# A minibinder against a Parasutterella DUF3846 domain-containing protein

Target sequence: MNQILAVLVTLDPDKSSRVIAREVVFDGTLAEMYRLIDCDTVEHIPLKLSNETVDVFVDEWGRFSSKPLMVITRRLMVFGNALMTQTGAEGEAVSLSDSARREISYLADEYHEITEGEEAGE

Starting binder, 66 residues: SKREIRREFAEALAELLREYPDDLEVVFSGSYFEFDDEDAEKLIKKLRKLGNDYLVDLFEEFMEAQ

Here is the predicted structure of the unmutated complex.
């Protein structure tokens, strides 16, 4: 079973104006992506960092849904949950690099918090 | 309250996209909204043509809050 370290960005249910980011581990399958994002089809958005790119996956049909629009960066807004991963040499989803996690954490300090994944990494 | 301005703009923009999907399609890509300074100028022009001064003011506040 694959274990891929990613970041899931959601709206905070307790603070309606707050976007939160948390580390999650998933198996790299489309089915798990669909479950985390709550969709039937994903769209890929490349997010450029200082020295690398992060893959952002969102509901392909999110803008036609009742999902909320979330501000991810000053230049990126998405409908609904966003899952952030990276891509390996053969196009497979792979864990975020340490440097990508650090830069995402920096963005989170400005717009949302990164929390440990629920019950993960004990 | 930067977070409140961002939330308010995001909610207003989402409603506008649902109300006028054809009018705003040229500014947005698929299932998400990604833009640079040139795209921001196009969006402001579109909002002004729609005649909604409230949304124009809100978008300008959003850009300043970034």
């Amino acid at each position: 079973m694959n274990q891929i370290l990613a970041v899931l960005v959601t709206l905070d249910p307790d603070k309606s104006s707050r976007v939160i980011a948390r580390e999650v581990v998933f198996d790299g399958t489309l089915a798990e992506m669909y479950r985390l994002i709550d969709c039937d089809t994903v769209e890929h958005i490349p997010l450029k960092l200082s020295n690398e790119t992060v893959d952002v996956f969102v509901d392909e049909w999110g803008r036609f849904s009742s999902k909320p629009l979330m501000v991810i960066t000053r230049r990126l807004m998405v409908f609904g949950n966003a899952l952030m991963t990276q891509t390996g040499a053969e196009g497979e989803a792979v864990s975020l690099s340490d440097s990508a996690r650090r830069e995402i954490s920096y963005l989170a300090d400005e717009y949302h918090e990164i929390t440990e994944g629920e019950e993960a990494g004990e | 309250s930067k977070r409140e301005i961002r939330r308010e703009f995001a909610e207003a923009l989402a409603e506008l996209l649902r109300e006028y999907p054809d009018d705003l399609e040229v500014v947005f890509s698929g299932s998400y909204f990604e833009f640079d300074d040139e795209d921001a100028e196009k969006l402001i022009k579109k909002l002004r043509k729609l005649g909604n001064d409230y949304l124009v003011d809100l978008f300008e506040e959003f850009m300043e809050a970034q």

The site on this Parasutterella protein combined strands with their neighbouring loops. The binder's first helix lay across target Leu69, Val71, Met77 and Phe79, while a short binder strand paired with the target backbone at Arg75 and Met77. All structures and outcomes here were computed, and none was checked by experiment.

Each mutant carried one change to the working design, the best sequence up to that point.

## The binder's first helix

Swapping in R18T gave a weaker predicted binder. Binder Arg18 had hydrogen-bonded to the backbone of target Ser65 and Lys67. Threonine was probably too short to do so, although the mutant could not be placed reliably.

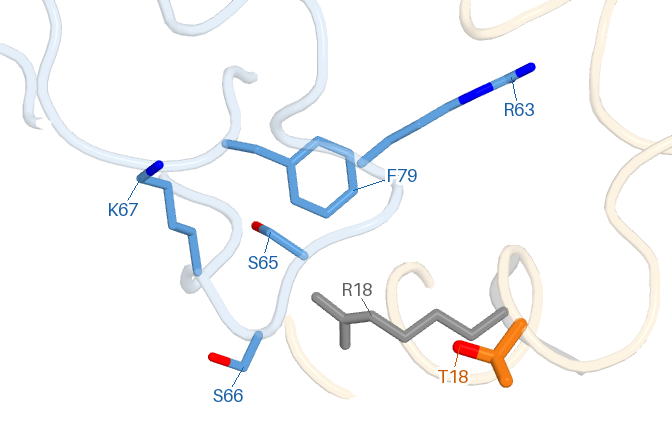
R18T overlaid on the earlier pose near target Ser65 and Lys67, with the old side chain gray, the new one orange and target residues blue. Each close-up shows one of several predicted models, with close polar atoms joined by dashes; the text counts only contacts that most of the models share.

Versus the working design, A14F was predicted to bind worse. Binder Ala14 had only grazed target Leu69 and Phe79. The mutant's pose was uncertain, but the gap may have been too tight for a phenyl ring.

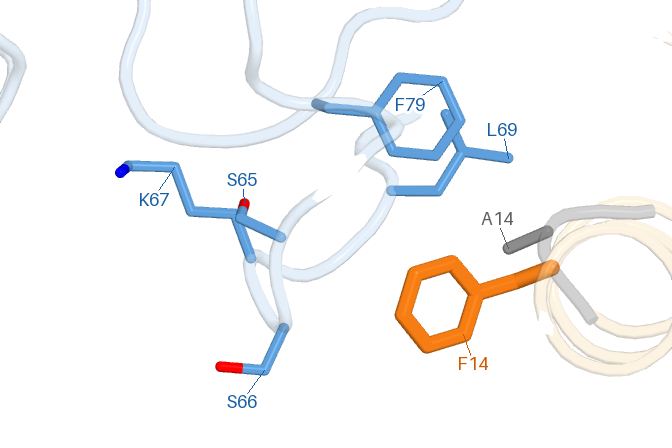
A14F beside target Leu69 and Phe79.

In the R18L mutant, the binder's modelled hold was weaker, again without a trustworthy pose. Leucine's side chain could donate no hydrogen bonds to target Ser65 or Lys67. Together with threonine, it suggested that arginine's long, polar reach mattered in this version of the binder.

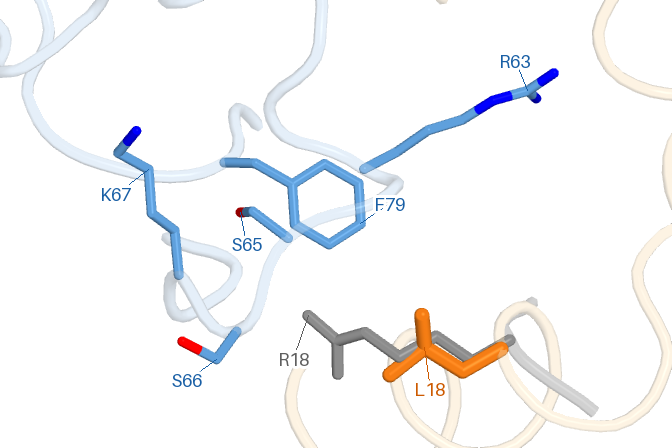
R18L overlaid on the earlier pose near target Ser65 and Lys67.

Predicted binding with A10I worsened. Binder Ala10 had rested against target Leu69, where a branched isoleucine may have crowded the helix away. No dependable pose emerged to confirm this.

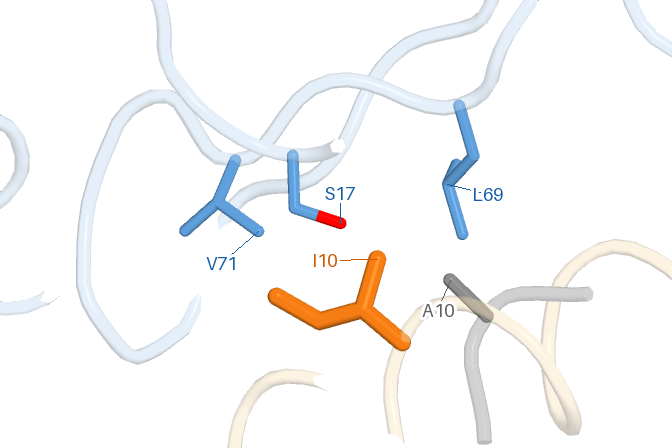
A10I near target Leu69 and Val71.

After R7K, computed binding was about unchanged. Binder Arg7 had touched target Ser16 and Ser17 and hydrogen-bonded to the Leu69 backbone. Lysine kept only the Ser17 contact, while binder Arg3 settled against target Arg18. The lost hydrogen bond appeared dispensable.

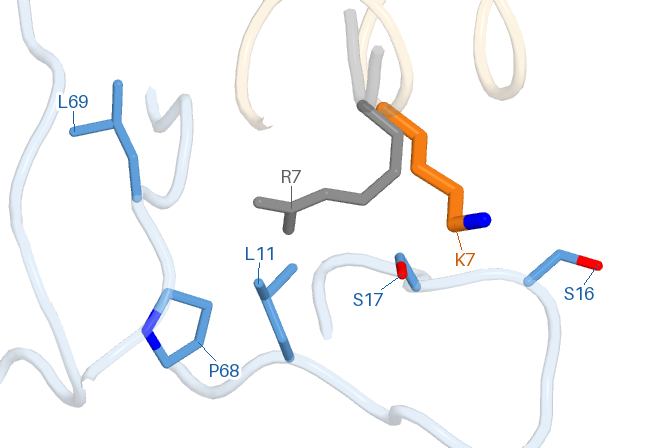
R7K with target Ser16, Ser17 and Leu69.

## The binder's strand and C-terminus

Swapping in Y32P left predicted binding much as it was. Binder Tyr32 had covered target Glu43, Ile45, Leu76 and Val78. Proline usually suits strands poorly, and with the mutant's placement unresolved, the contacts could not explain this tolerance.

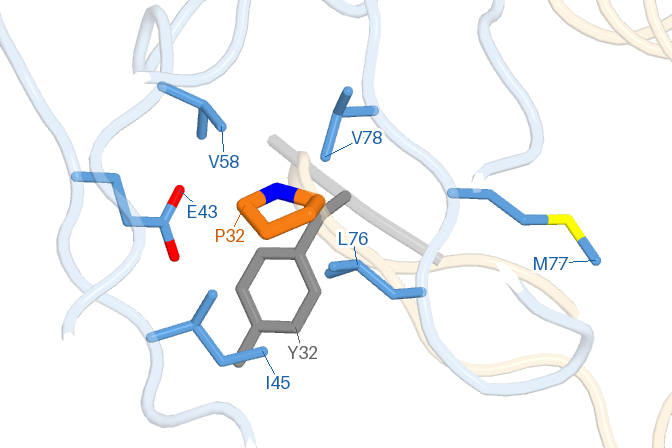
Y32P near target Glu43, Ile45, Leu76 and Val78.

Against the working design, E34L was expected to bind about equally well. Binder Glu34 had brushed target Ile45, Pro46, Arg75 and Leu76, and leucine merely skimmed Arg75 and Leu76. Added hydrophobicity apparently offered little without close packing.

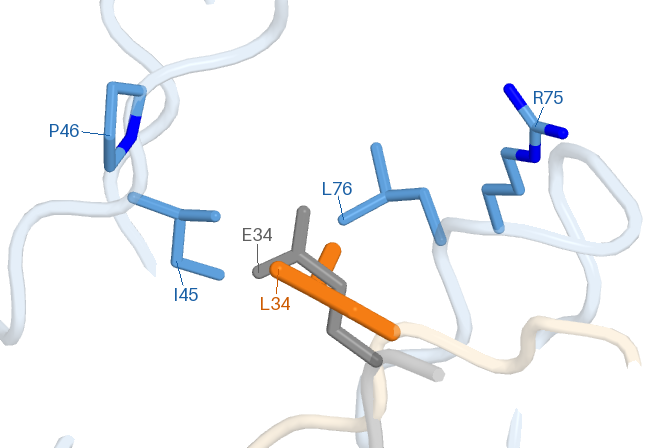
E34L beside target Ile45, Pro46, Arg75 and Leu76.

In the F35N mutant, the predicted hold was roughly unchanged. Binder Phe35 had packed against target Met77 and made a main-chain hydrogen bond with Arg75. Asparagine could in principle keep that bond, but its pose was too doubtful to tell.

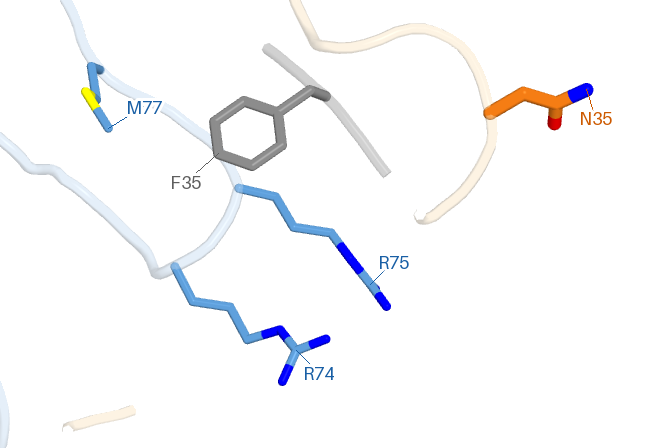
F35N overlaid on the earlier pose near target Arg75 and Met77.

Modelled binding with Q66R held steady. At the binder's C-terminus, glutamine and arginine both leaned on target Arg74. The added positive charge carried no evident cost, perhaps because the chain end could adjust.

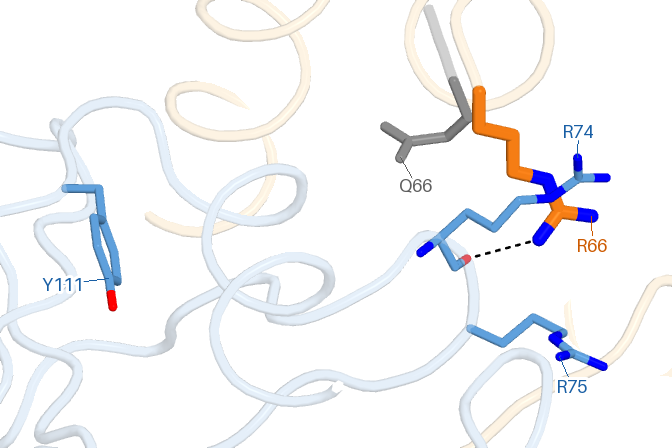
Q66R next to target Arg74.

## Around target Arg63

After L17N, predicted binding improved greatly, and this mutant became the working design. Binder Leu17 had packed on target Phe79. Asparagine packed against target Arg63 and hydrogen-bonded to both its side chain and its backbone, while binder Phe28 gained contact with Phe79.

Binder Arg18 lost its bonds to target Ser65 and Lys67, so those were not essential in this arrangement. A compact amide, able to both donate and accept hydrogen bonds, seemed better matched to this polar loop than leucine.

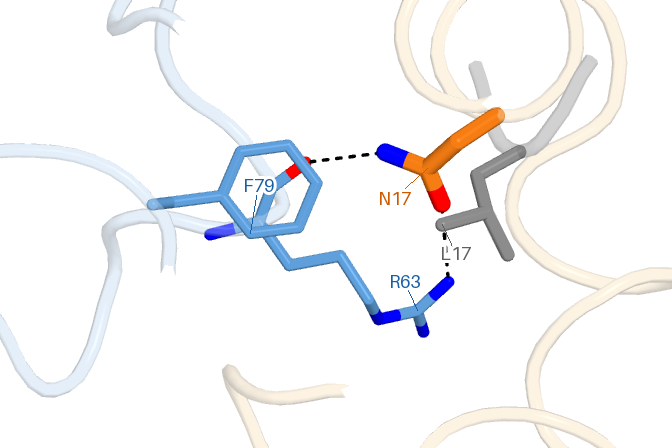
L17N with target Arg63 and Phe79.

Swapping in E25S produced a stronger predicted binder, and the change was kept alongside Asn17. Both glutamate and serine made only glancing contact with target Arg63, while the distant binder Gln66 gained a backbone hydrogen bond to target Arg74. The local contacts did not explain the gain, though a smaller residue may have let the binder settle.

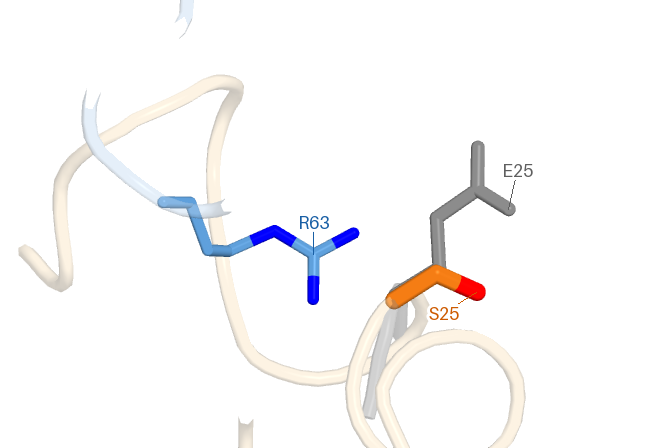
E25S near target Arg63.

Compared with the working design, N17Y was predicted to bind worse. Tyrosine still packed on target Arg63 but lacked asparagine's hydrogen bonds to it and its Phe79 contact. Backbone bonds from binder Pro21 to target Arg63 and from binder Gln66 to target Arg74 also disappeared.

Binder Arg18 regained its earlier bonds, evidently without making up the loss. Leucine and tyrosine thus both pointed to the value of asparagine's hydrogen bonding.

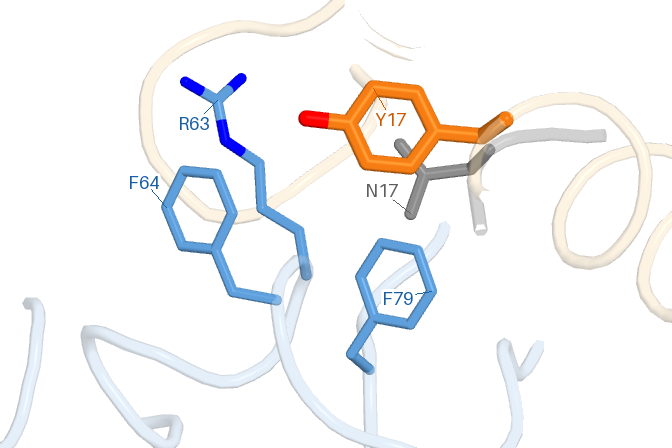
N17Y with target Arg63, Phe64 and Phe79.

## The strand and helix contact surfaces

In the E34F mutant, the computed hold was essentially unchanged. Phenylalanine packed on target Arg75 and Leu76, which glutamate had only skirted. Elsewhere, binder Phe28 and Ser31 gained contacts, while Gln66 lost its bond to target Arg74. A ring alone seemed insufficient for a net gain.

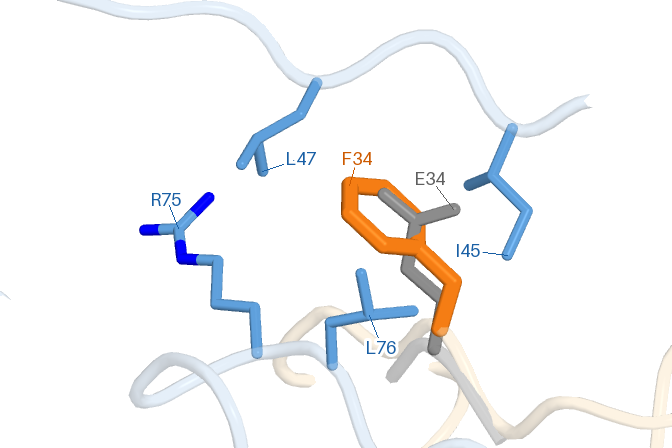
E34F beside target Arg75 and Leu76.

Predicted binding with Y32T worsened. Threonine kept target Ile45 and Val78 and added Val58, but gave up tyrosine's contacts with Glu43 and Leu76. The binder's Gln66 bond was also lost. Reduced coverage might have been responsible, but proline's neutral result, on an earlier design and with an uncertain pose, argued against a simple size rule.

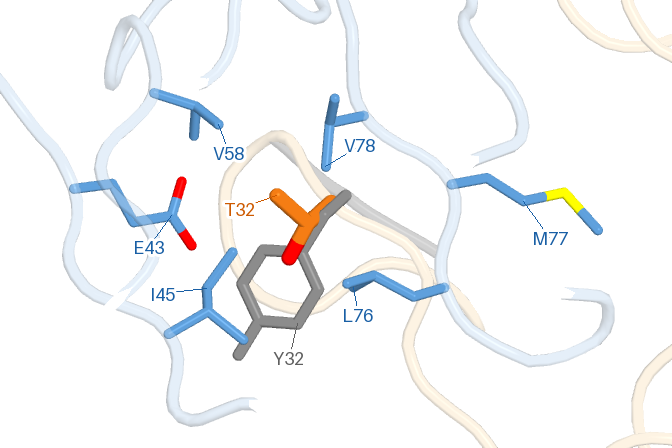
Y32T among target Glu43, Ile45, Val58, Leu76 and Val78.

After L13A, modelled binding fell sharply. Binder Leu13 had packed against target Leu69, which alanine scarcely reached. New interactions elsewhere, including a salt bridge from binder Arg7 to target Asp109, did not compensate, and the Gln66 bond again disappeared. The shorter side chain probably left a gap in the hydrophobic centre of the interface.

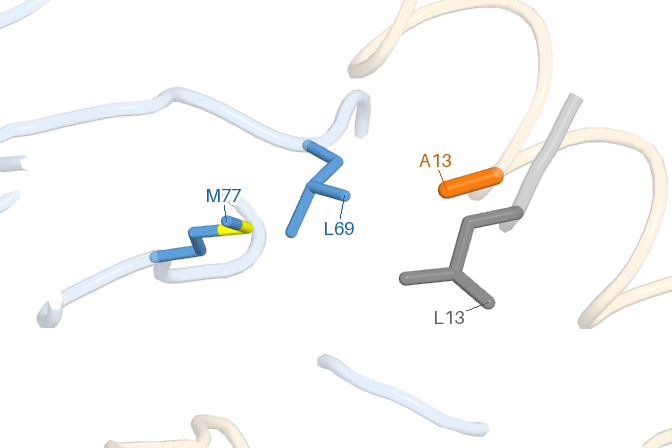
L13A near target Leu69 and Met77.

Swapping in E34Y gave a stronger predicted binder, which became the working design. Where glutamate had made only light contact, tyrosine packed on target Ile45, Leu47, Arg75 and Leu76 and hydrogen-bonded to the Lys48 backbone. Binder Asp37 gained a salt bridge with target Arg75, although Gln66 lost its bond to Arg74.

Since neither leucine nor phenylalanine had helped, the hydroxyl was the likely difference, anchoring the ring across a broader patch.

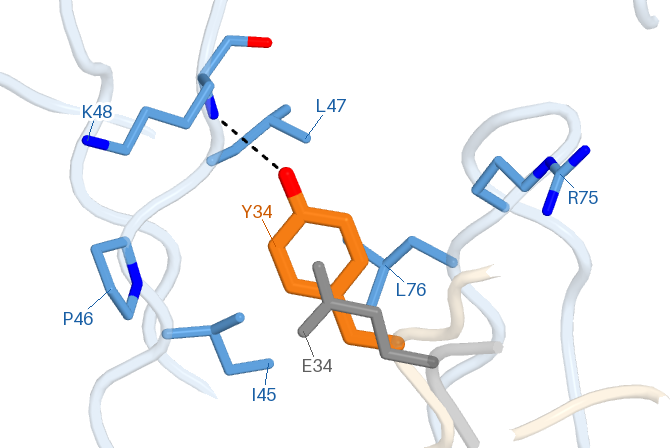
E34Y with target Ile45, Leu47, Lys48, Arg75 and Leu76.

Versus the working design, R3K was expected to bind about as well and was not kept. Binder Arg3 had touched target His112 and sat near the like-charged target Arg18. Lysine instead packed on target Tyr111 and hydrogen-bonded to the His112 backbone, apparently an even exchange.

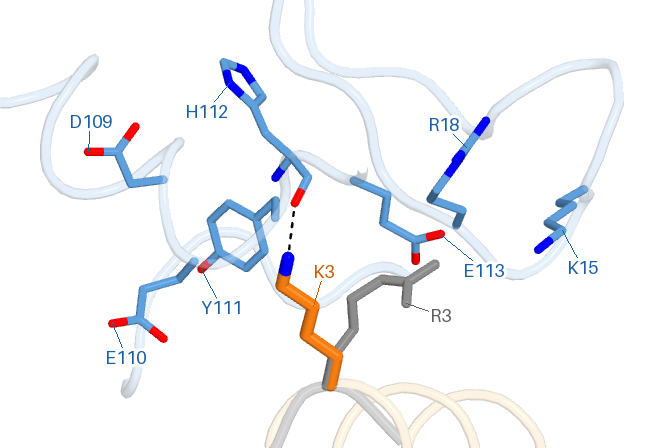
R3K near target Arg18, Tyr111 and His112.

## What the target favored

The best design overall combined L17N, E25S and E34Y. It was predicted to bind far better than the starting binder, and its interface was modelled with confidence.

Final sequence: SKREIRREFAEALAELNREYPDDLSVVFSGSYFYFDDEDAEKLIKKLRKLGNDYLVDLFEEFMEAQ

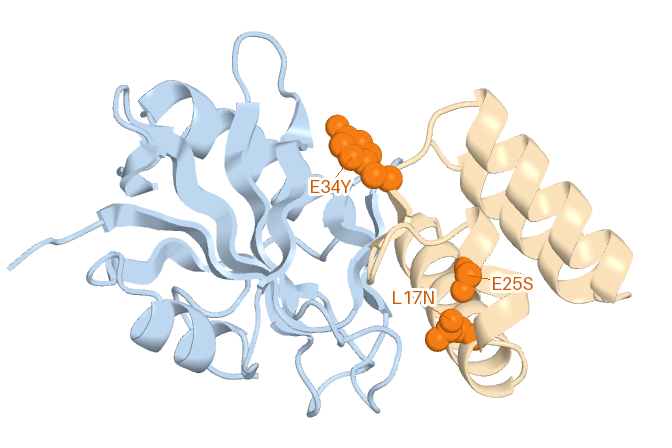
The final complex, with the target pale blue, the binder pale orange and side chains differing from the start as orange spheres.

The predictions favored a close hydrophobic fit over target Leu69, with leucine at binder position 13 and small alanines at 10 and 14. Around target Arg63, they favored small polar side chains: asparagine at binder position 17 and serine at 25, which also hydrogen-bonded to Arg63 in the final model.

Along the strand, binder Phe33 and Phe35 paired with the target backbone at Met77 and Arg75. Position 34 did best with tyrosine, whose ring packed while its hydroxyl could reach the backbone of target Lys48. Tyrosine also remained the best-supported choice at 32. The tested changes at binder positions 3, 7 and 66 made little difference.

The changes to avoid, by these predictions, were shrinking binder Leu13, adding bulk at 10 or 14, placing leucine or tyrosine at 17, and using threonine at 32. Replacing binder Arg18 with threonine or leucine was also unfavorable, though this was tested only before Asn17 was introduced.